Engineer: The target is a HEPN domain-containing protein from Thermoprotei.

Target sequence: MSYDIAEEFLRRAKDYLRASELLFQQGFYDASALNSEVSAQLSLKGLLYKLGVEPSRTHGIRELLSLVYTRLGDERIRDFIRDNREKLIILENIRGKSQYGLPPVSKDEAEIALFITKEILKIVESLWNL

Starting minibinder sequence: SKEERIERLRELIKELMKENNIPYDPDLVEEVLEDYLELMGDDGYFNPREILEPIILFVARKRAEQ

Computed backbone of the complex, before any changes:
């Protein structure tokens, strides 16, 4: 049963990534970045369900990656978080800020969000059948 | 301050170790703290308990296997 839920999360994550790519190409940077963040969230949650870890109220991308790390003991995940801290923080901030700190997403921020989401998807897929 | 946040993390790690029946070990506390800071940084506003506990169990298990 958890296997089926995990596959649904991964399938949806890939759909959101495709949507993010299309929106970026059309210059809709806020929408592109939001779809990137949703894609990253779903891919990591799908992997955690597959690993038998139920993510409860964890919302941050680094929190989800950290749970994968502690479950698998794969140092490459810890290295990925360390090496991409600023990009991951940019992605995490897309989910919004207080109503006073919700500025428009720039092209550069959307590009970073899209890039790091693709990297997260590569990690998730590489770990999917371990 | 940064120092105050780090000291509160140490105290929380000690509390979580007690809750999980892990004997106090200052080297374990520092290893968990170092892992947490590497993963989450020292300037976040996250609820650290949710990530600290899995790290504690992971580090404790790793040390027991050595």
């Amino acid at each position: 049963m958890s296997y089926d839920i995990a596959e649904e999360f991964l399938r949806r994550a890939k759909d959101y990534l495709r949507a993010s790519e299309l929106l970026f190409q059309q210059g809709f940077y806020d929408a592109s970045a939001l779809n990137s963040e949703v894609s990253a969230q779903l891919s990591l949650k799908g992997l955690l369900y597959k690993l038998g870890v139920e993510p409860s109220r964890t919302h941050g991308i680094r929190e989800l990656l950290s749970l994968v790390y502690t479950r698998l003991g794969d140092e490459r995940i810890r290295d990925f978080i360390r090496d991409n801290r600023e990009k991951l923080i940019i992605l995490e901030n897309i989910r919004g800020k207080s109503q006073y700190g919700l500025p428009p997403v720039s092209k550069d921020e959307a590009e970073i969000a899209l890039f790091i989401t693709k990297e997260i998807l590569k990690i998730v897929e590489s770990l999917w059948n371990l | 301050s940064k120092e105050e946040r780090i000291e509160r993390l140490r105290e929380l790690i000690k509390e979580l170790m007690k809750e999980n029946n892990i004997p106090y070990d200052p080297d374990l506390v520092e290893e968990v703290l170092e892992d947490y800071l590497e993963l989450m940084g020292d300037d976040g506003y996250f609820n650290p308990r949710e990530i600290l506990e899995p790290i504690i169990l992971f580090v404790a298990r790793k040390r027991a296997e050595q």

Analyst: All structures here are modelled, and the effects on binding are predicted from them rather than measured.

Engineer: What is the verdict on E38K+L39I+M40L in the binder?

Analyst: Strongly detrimental, by prediction, so the starting design remains the reference. In binder helix 2, Glu38 pairs with target Arg78 and Arg82, Leu39 rests against target Tyr69 and Arg78, and Met40 against target Arg62 and Glu63. The variant has no reliable pose. Lysine facing arginines plausibly causes repulsion, but the mutations are not separated.

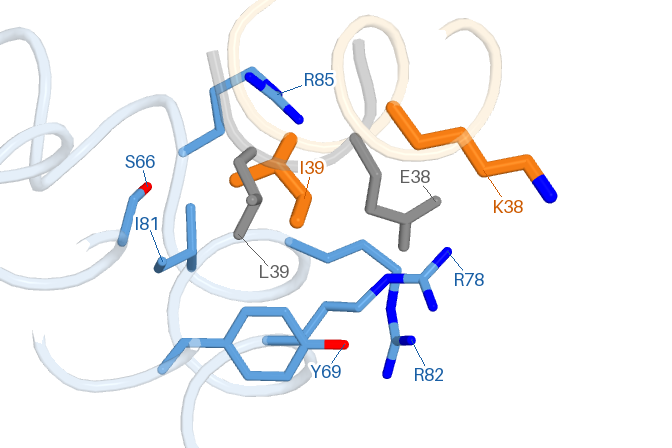
L39I and E38K laid onto the earlier pose near target Tyr69, Arg78 and Arg82, with old side chains gray, new ones orange and target residues blue. In every panel, a dashed line is a polar contact in that particular model; only those that persist from model to model count as bonds in the text.

Engineer: How does I51D affect the favourability of binding?

Analyst: It is predicted to rise sharply, and this design becomes the reference. Ile51, in binder helix 3, lies against target Glu63 and Leu67. Aspartate gives up Leu67 and sits near the like-charged Glu63, but forms a salt bridge with target Arg57. Binder Glu50 also pairs with Arg57, and binder Arg61 hydrogen-bonds to the backbone of target Thr70. These polar gains seem to outweigh the lost packing.

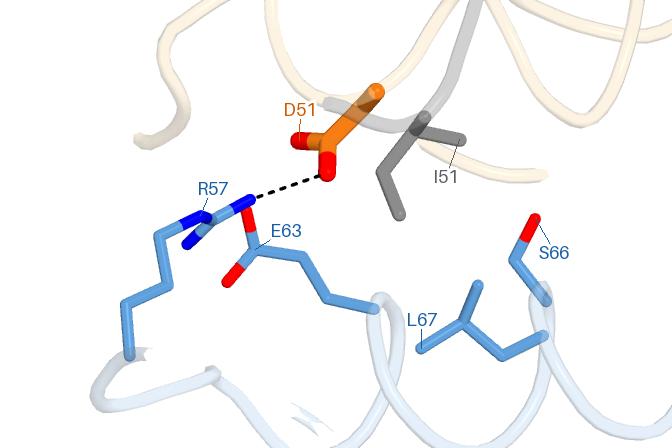
I51D with target Arg57, Glu63, Ser66 and Leu67.

Engineer: Is the L57F variant likely to gain or lose affinity?

Analyst: Likely neither; predicted affinity holds, and the reference stays. Neither leucine nor the larger phenylalanine makes lasting contact with the target from this helix 3 position.

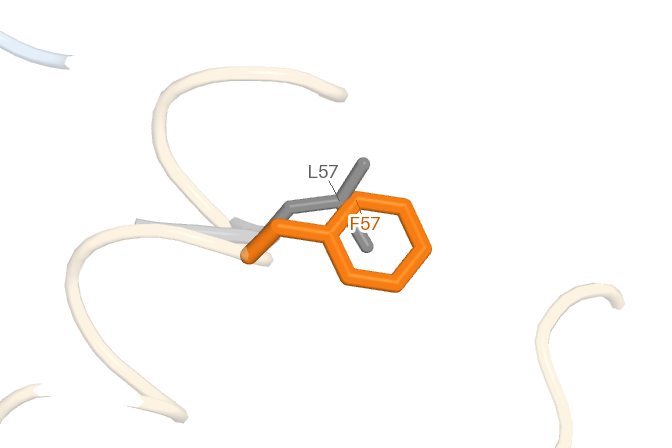
L57F, with no target residue close enough to draw.

Engineer: How would you categorise G44S+L52E+L57F?

Analyst: Strongly affinity-reducing in the prediction, so it is dropped. Binder Gly44, in a loop, and Leu52 and Leu57, in helix 3, have no stable target contacts, yet the variant cannot be placed with confidence. Contacts don't explain this; a charge replacing Leu52 might disturb the binder's own fold.

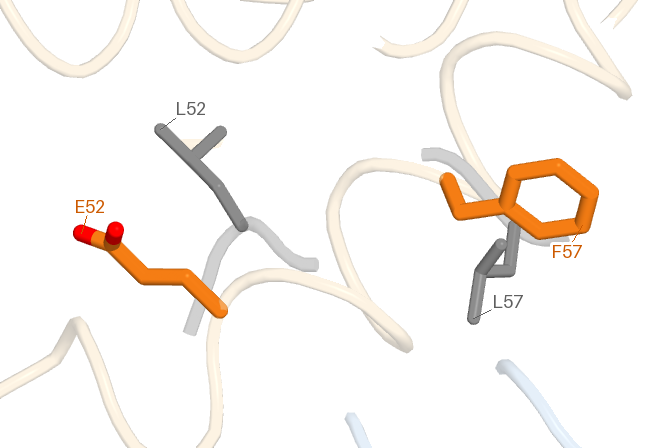
L52E and L57F, with no target residue within drawing range.

Engineer: Your verdict on D35L+G44S+E50V?

Analyst: Predicted to be beneficial, and all three join I51D in the reference. In binder helix 2, Leu35 trades aspartate's salt bridge with target Arg78 for packing against that arginine and Tyr69, while binder Leu39 gains target Ile81. Binder Ser44 only grazes target Arg62. Val50 merely brushes target Arg57, which loses its salt bridges to binder positions 50 and 51. Binder Glu38 also loses its packing on target Arg82 and its backbone hydrogen bond to Arg85. Leucine may suit the tyrosine ring and arginine's hydrocarbon stem well enough to compensate, though no mutation can be credited alone.

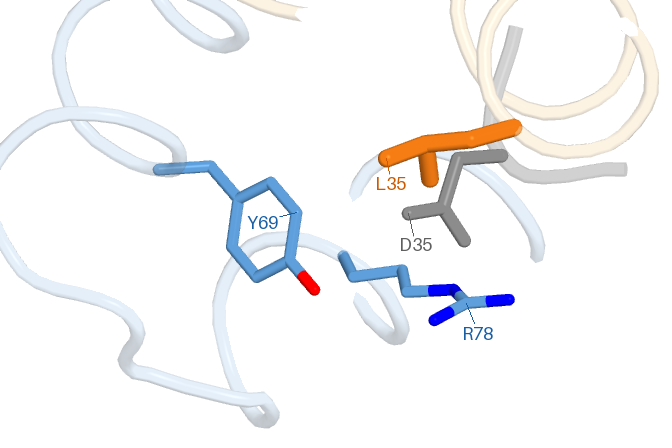
D35L with target Tyr69 and Arg78.

Engineer: What does P54V do to the favourability of binding?

Analyst: It falls steeply in the prediction, so proline stays. Pro54, in binder helix 3, sits against target Leu67, whereas the valine design has no dependable pose. Both residues are nonpolar, which suggests that proline's compact ring or its effect on the backbone is what matters.

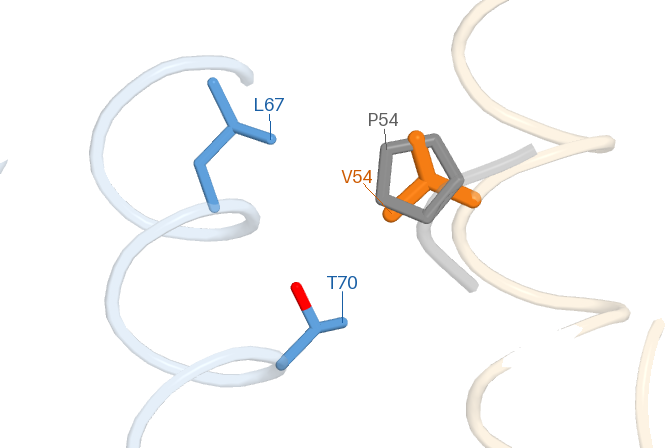
P54V with target Leu67 and Thr70.

Engineer: Should L35F+F46W+F58Q gain or lose affinity?

Analyst: It is expected to lose a great deal, and the reference stands. Binder Leu35 meets target Tyr69 and Arg78; the binder loop's Phe46 nestles among target Gly60, Arg62, Glu63 and Glu92; and Phe58, in binder helix 3, covers target Tyr69, Thr70 and Gly73. No trustworthy pose emerges afterwards. Larger rings may crowd the first two sites, and glutamine removes an aromatic face, but any of these could be responsible.

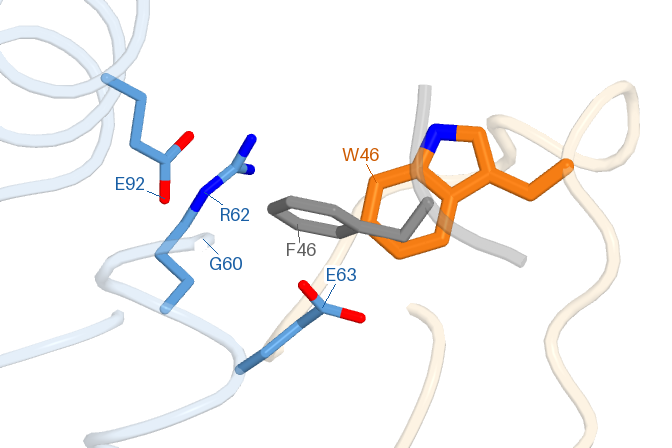
F46W laid onto the earlier pose, with target Gly60, Arg62, Glu63 and Glu92.

Engineer: Which category fits D25N+L52E+L57F?

Analyst: Affinity-reducing by a wide predicted margin, so it is set aside. Neither binder loop position 25 nor the two helix 3 positions steadily touch the target, before or after. Yet the pose shifts, and binder Phe46 loses target Gly60, Arg62 and Glu92. Both designs with L52E fare badly, while L57F alone looks neutral, so I suspect Leu52 supports the fold, though it is not isolated.

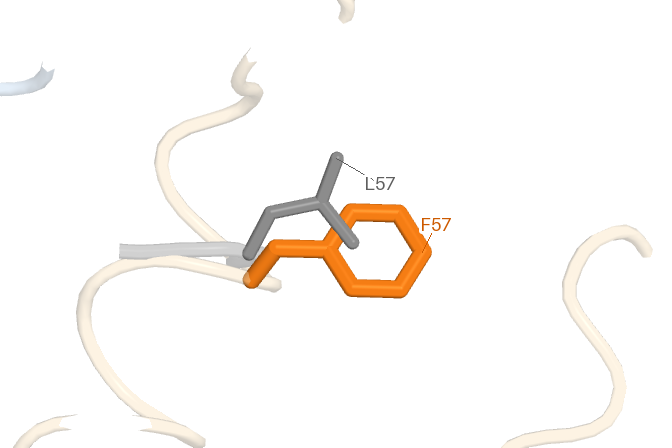
L57F, with no target residue near enough to show.

Engineer: And the verdict on L35Q+D43S+D51N?

Analyst: Heavily detrimental, as computed; the reference is unchanged. Glutamine puts a polar group where binder Leu35 meets target Tyr69 and Arg78. Serine removes the charge that pairs the binder loop's Asp43 with target Arg85, and asparagine neutralises binder Asp51 beside target Glu63. The variant's placement is uncertain, so I can only infer that any relief of repulsion fails to cover the losses.

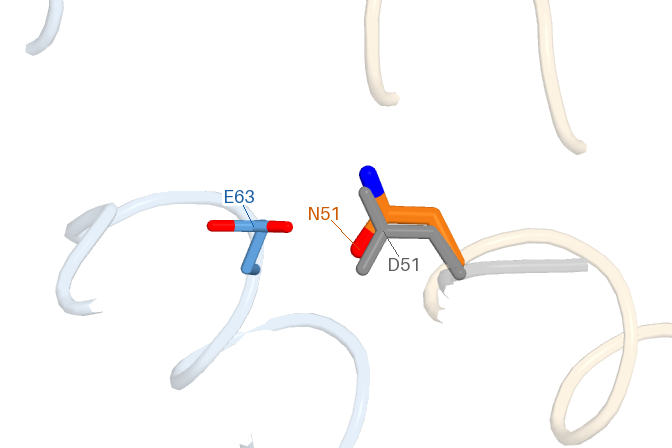
D51N laid onto the earlier pose, with target Glu63.

Engineer: How does binding favourability respond to E38K+M40R+F46Y?

Analyst: It is predicted to drop sharply, and none of these is kept. Binder Glu38 loses the negative charge that suits target Arg78 and Arg82, Met40 becomes a cation beside target Arg62, and Phe46 gains a hydroxyl in its site by target Gly60 and Glu92. There is no convincing pose. Adding positive charge against an arginine-rich surface is a plausible cause.

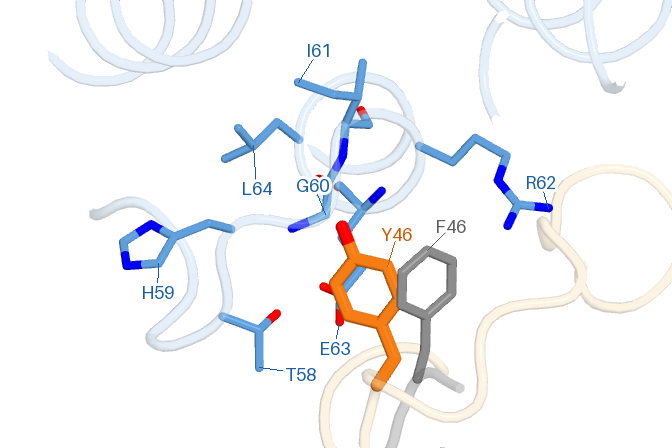
F46Y laid onto the earlier pose, with target residues including Gly60, Arg62 and Glu63.

Engineer: Is M40K likely to gain or lose affinity?

Analyst: A large loss is predicted, so methionine stays. Lysine keeps the backbone hydrogen bond to target Arg62 and the contact with Glu63, but no longer packs against Arg62. Binder Phe46 also loses target Arg62 and Glu92. Uncharged methionine can probably lie along the arginine where a cation is unwelcome.

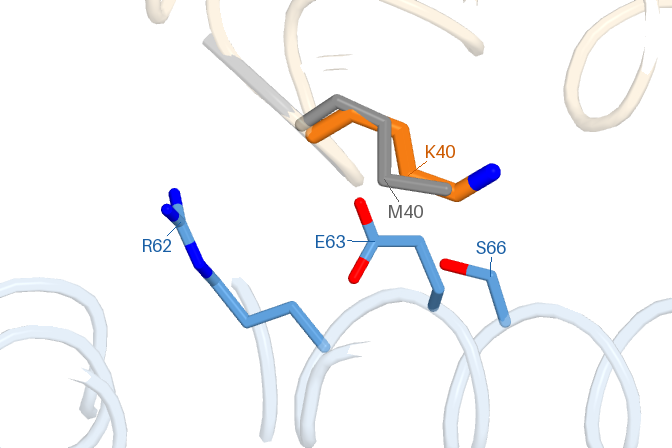
M40K with target Arg62, Glu63 and Ser66.

Engineer: How would you categorise L57F on the current reference?

Analyst: Affinity-neutral in the prediction, and not adopted. Binder position 57 still makes no persistent target contact with either side chain. Binder Glu38 regains its backbone hydrogen bond to target Arg85, without evident benefit.

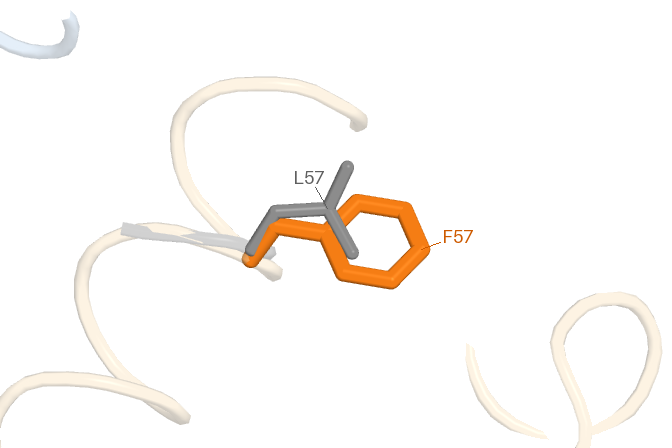
L57F, with no target residue close enough to appear.

Engineer: What is the verdict on D43E+Y45P+F58V?

Analyst: Predicted to be very detrimental, so the reference holds. Binder Glu43 keeps aspartate's charge but loses the salt bridge to target Arg85. In the same loop, Tyr45 skims target Glu92 and Asn93, while proline skims Arg62 instead. Binder Val58 retains target Thr70 but loses Tyr69 and Gly73. Extra packing of binder Glu38 on target Arg82 and binder Pro54 on target Thr70 does not compensate. An altered loop and the missing ring could both contribute.

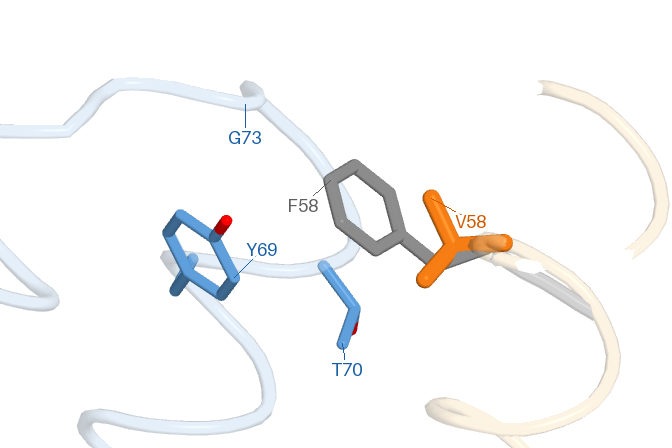
F58V with target Tyr69, Thr70 and Gly73.

Engineer: How is the favourability of binding affected by K62R?

Analyst: It is essentially unaffected in the prediction, so lysine stays. Lys62, in binder helix 3, has no steady partner on the target. Arginine there hydrogen-bonds to target Tyr69 and pairs with Glu75, but also approaches target Arg78, so attraction and repulsion may cancel.

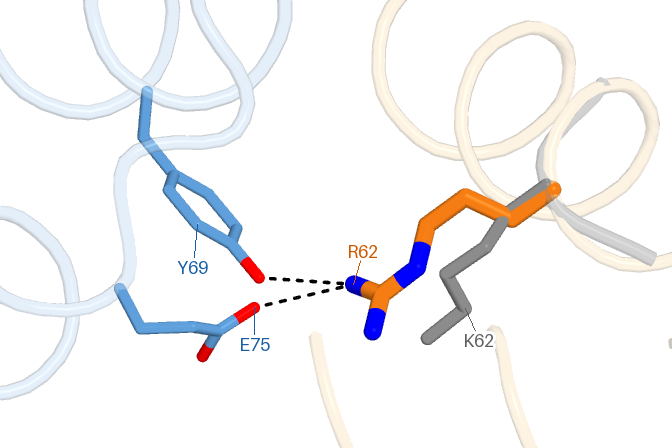
K62R with target Tyr69 and Glu75.

Engineer: Would L35F+Y45E+R61Y gain or lose affinity?

Analyst: It is expected to lose heavily and is discarded. The mutations enlarge binder Leu35 beside target Tyr69 and Arg78, put an acid near target Glu92, and remove the binder arginine that bonds to the backbone of target Thr70. Without a reliable pose, the cause stays open. Both designs with L35F fare badly, which fits crowding, but each has other mutations.

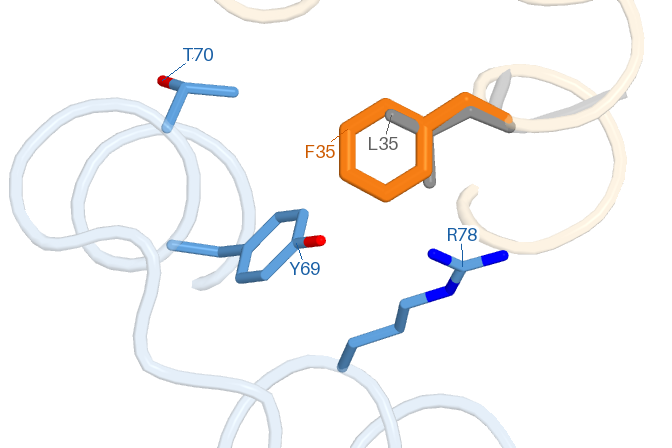
L35F laid onto the earlier pose, with target Tyr69, Thr70 and Arg78.

Engineer: Is D27S affinity-enhancing, affinity-reducing or affinity-neutral?

Analyst: Affinity-neutral, as computed, and the reference stays. Neither aspartate nor serine engages the target steadily from this helix 2 position, so its charge appears to matter little.

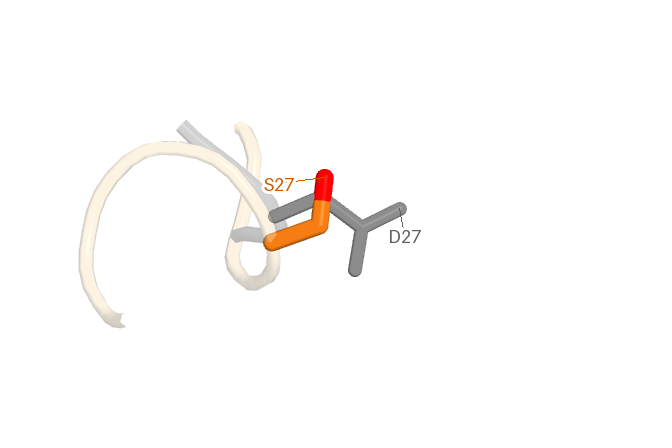
D27S, with no target residue near enough to draw.

Engineer: Which design comes out best overall?

Analyst: The one carrying D35L+G44S+E50V+I51D. It is predicted to bind far better than the start, with a confidently modelled interface.

Its sequence: SKEERIERLRELIKELMKENNIPYDPDLVEEVLELYLELMGDDSYFNPRVDLEPIILFVARKRAEQ

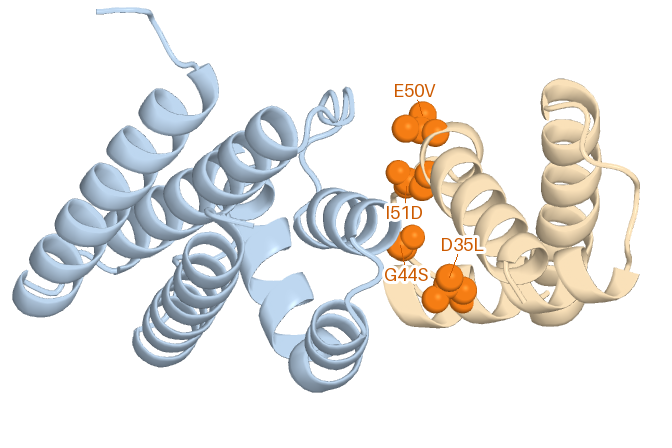
The whole final complex, with the target pale blue, the binder pale orange and side chains that differ from the start as orange spheres.

Engineer: What does this target want from a binder?

Analyst: The predictions favour nonpolar packing flanked by acids that meet the target's arginines. Binder Leu35, Leu39 and an aromatic Phe58 cover the target patch around Tyr69, Arg78 and Ile81. Uncharged Met40 and Phe46 lie against target Arg62 and Glu63, and Pro54 fits target Leu67. Binder Glu38 pairs with target Arg78 and Arg82, Asp43 with target Arg85, and Arg61 bonds to the backbone of target Thr70. Aspartate at binder position 51 gives the clearest single gain, although its bridge to target Arg57 is absent from the final design.

The predictions disfavour lysine at binder position 40 and valine at 54. On the weaker evidence of combined mutations, they also argue against lysine at 38, glutamate at 52, larger side chains at 35 and 46, and losing the ring at 58.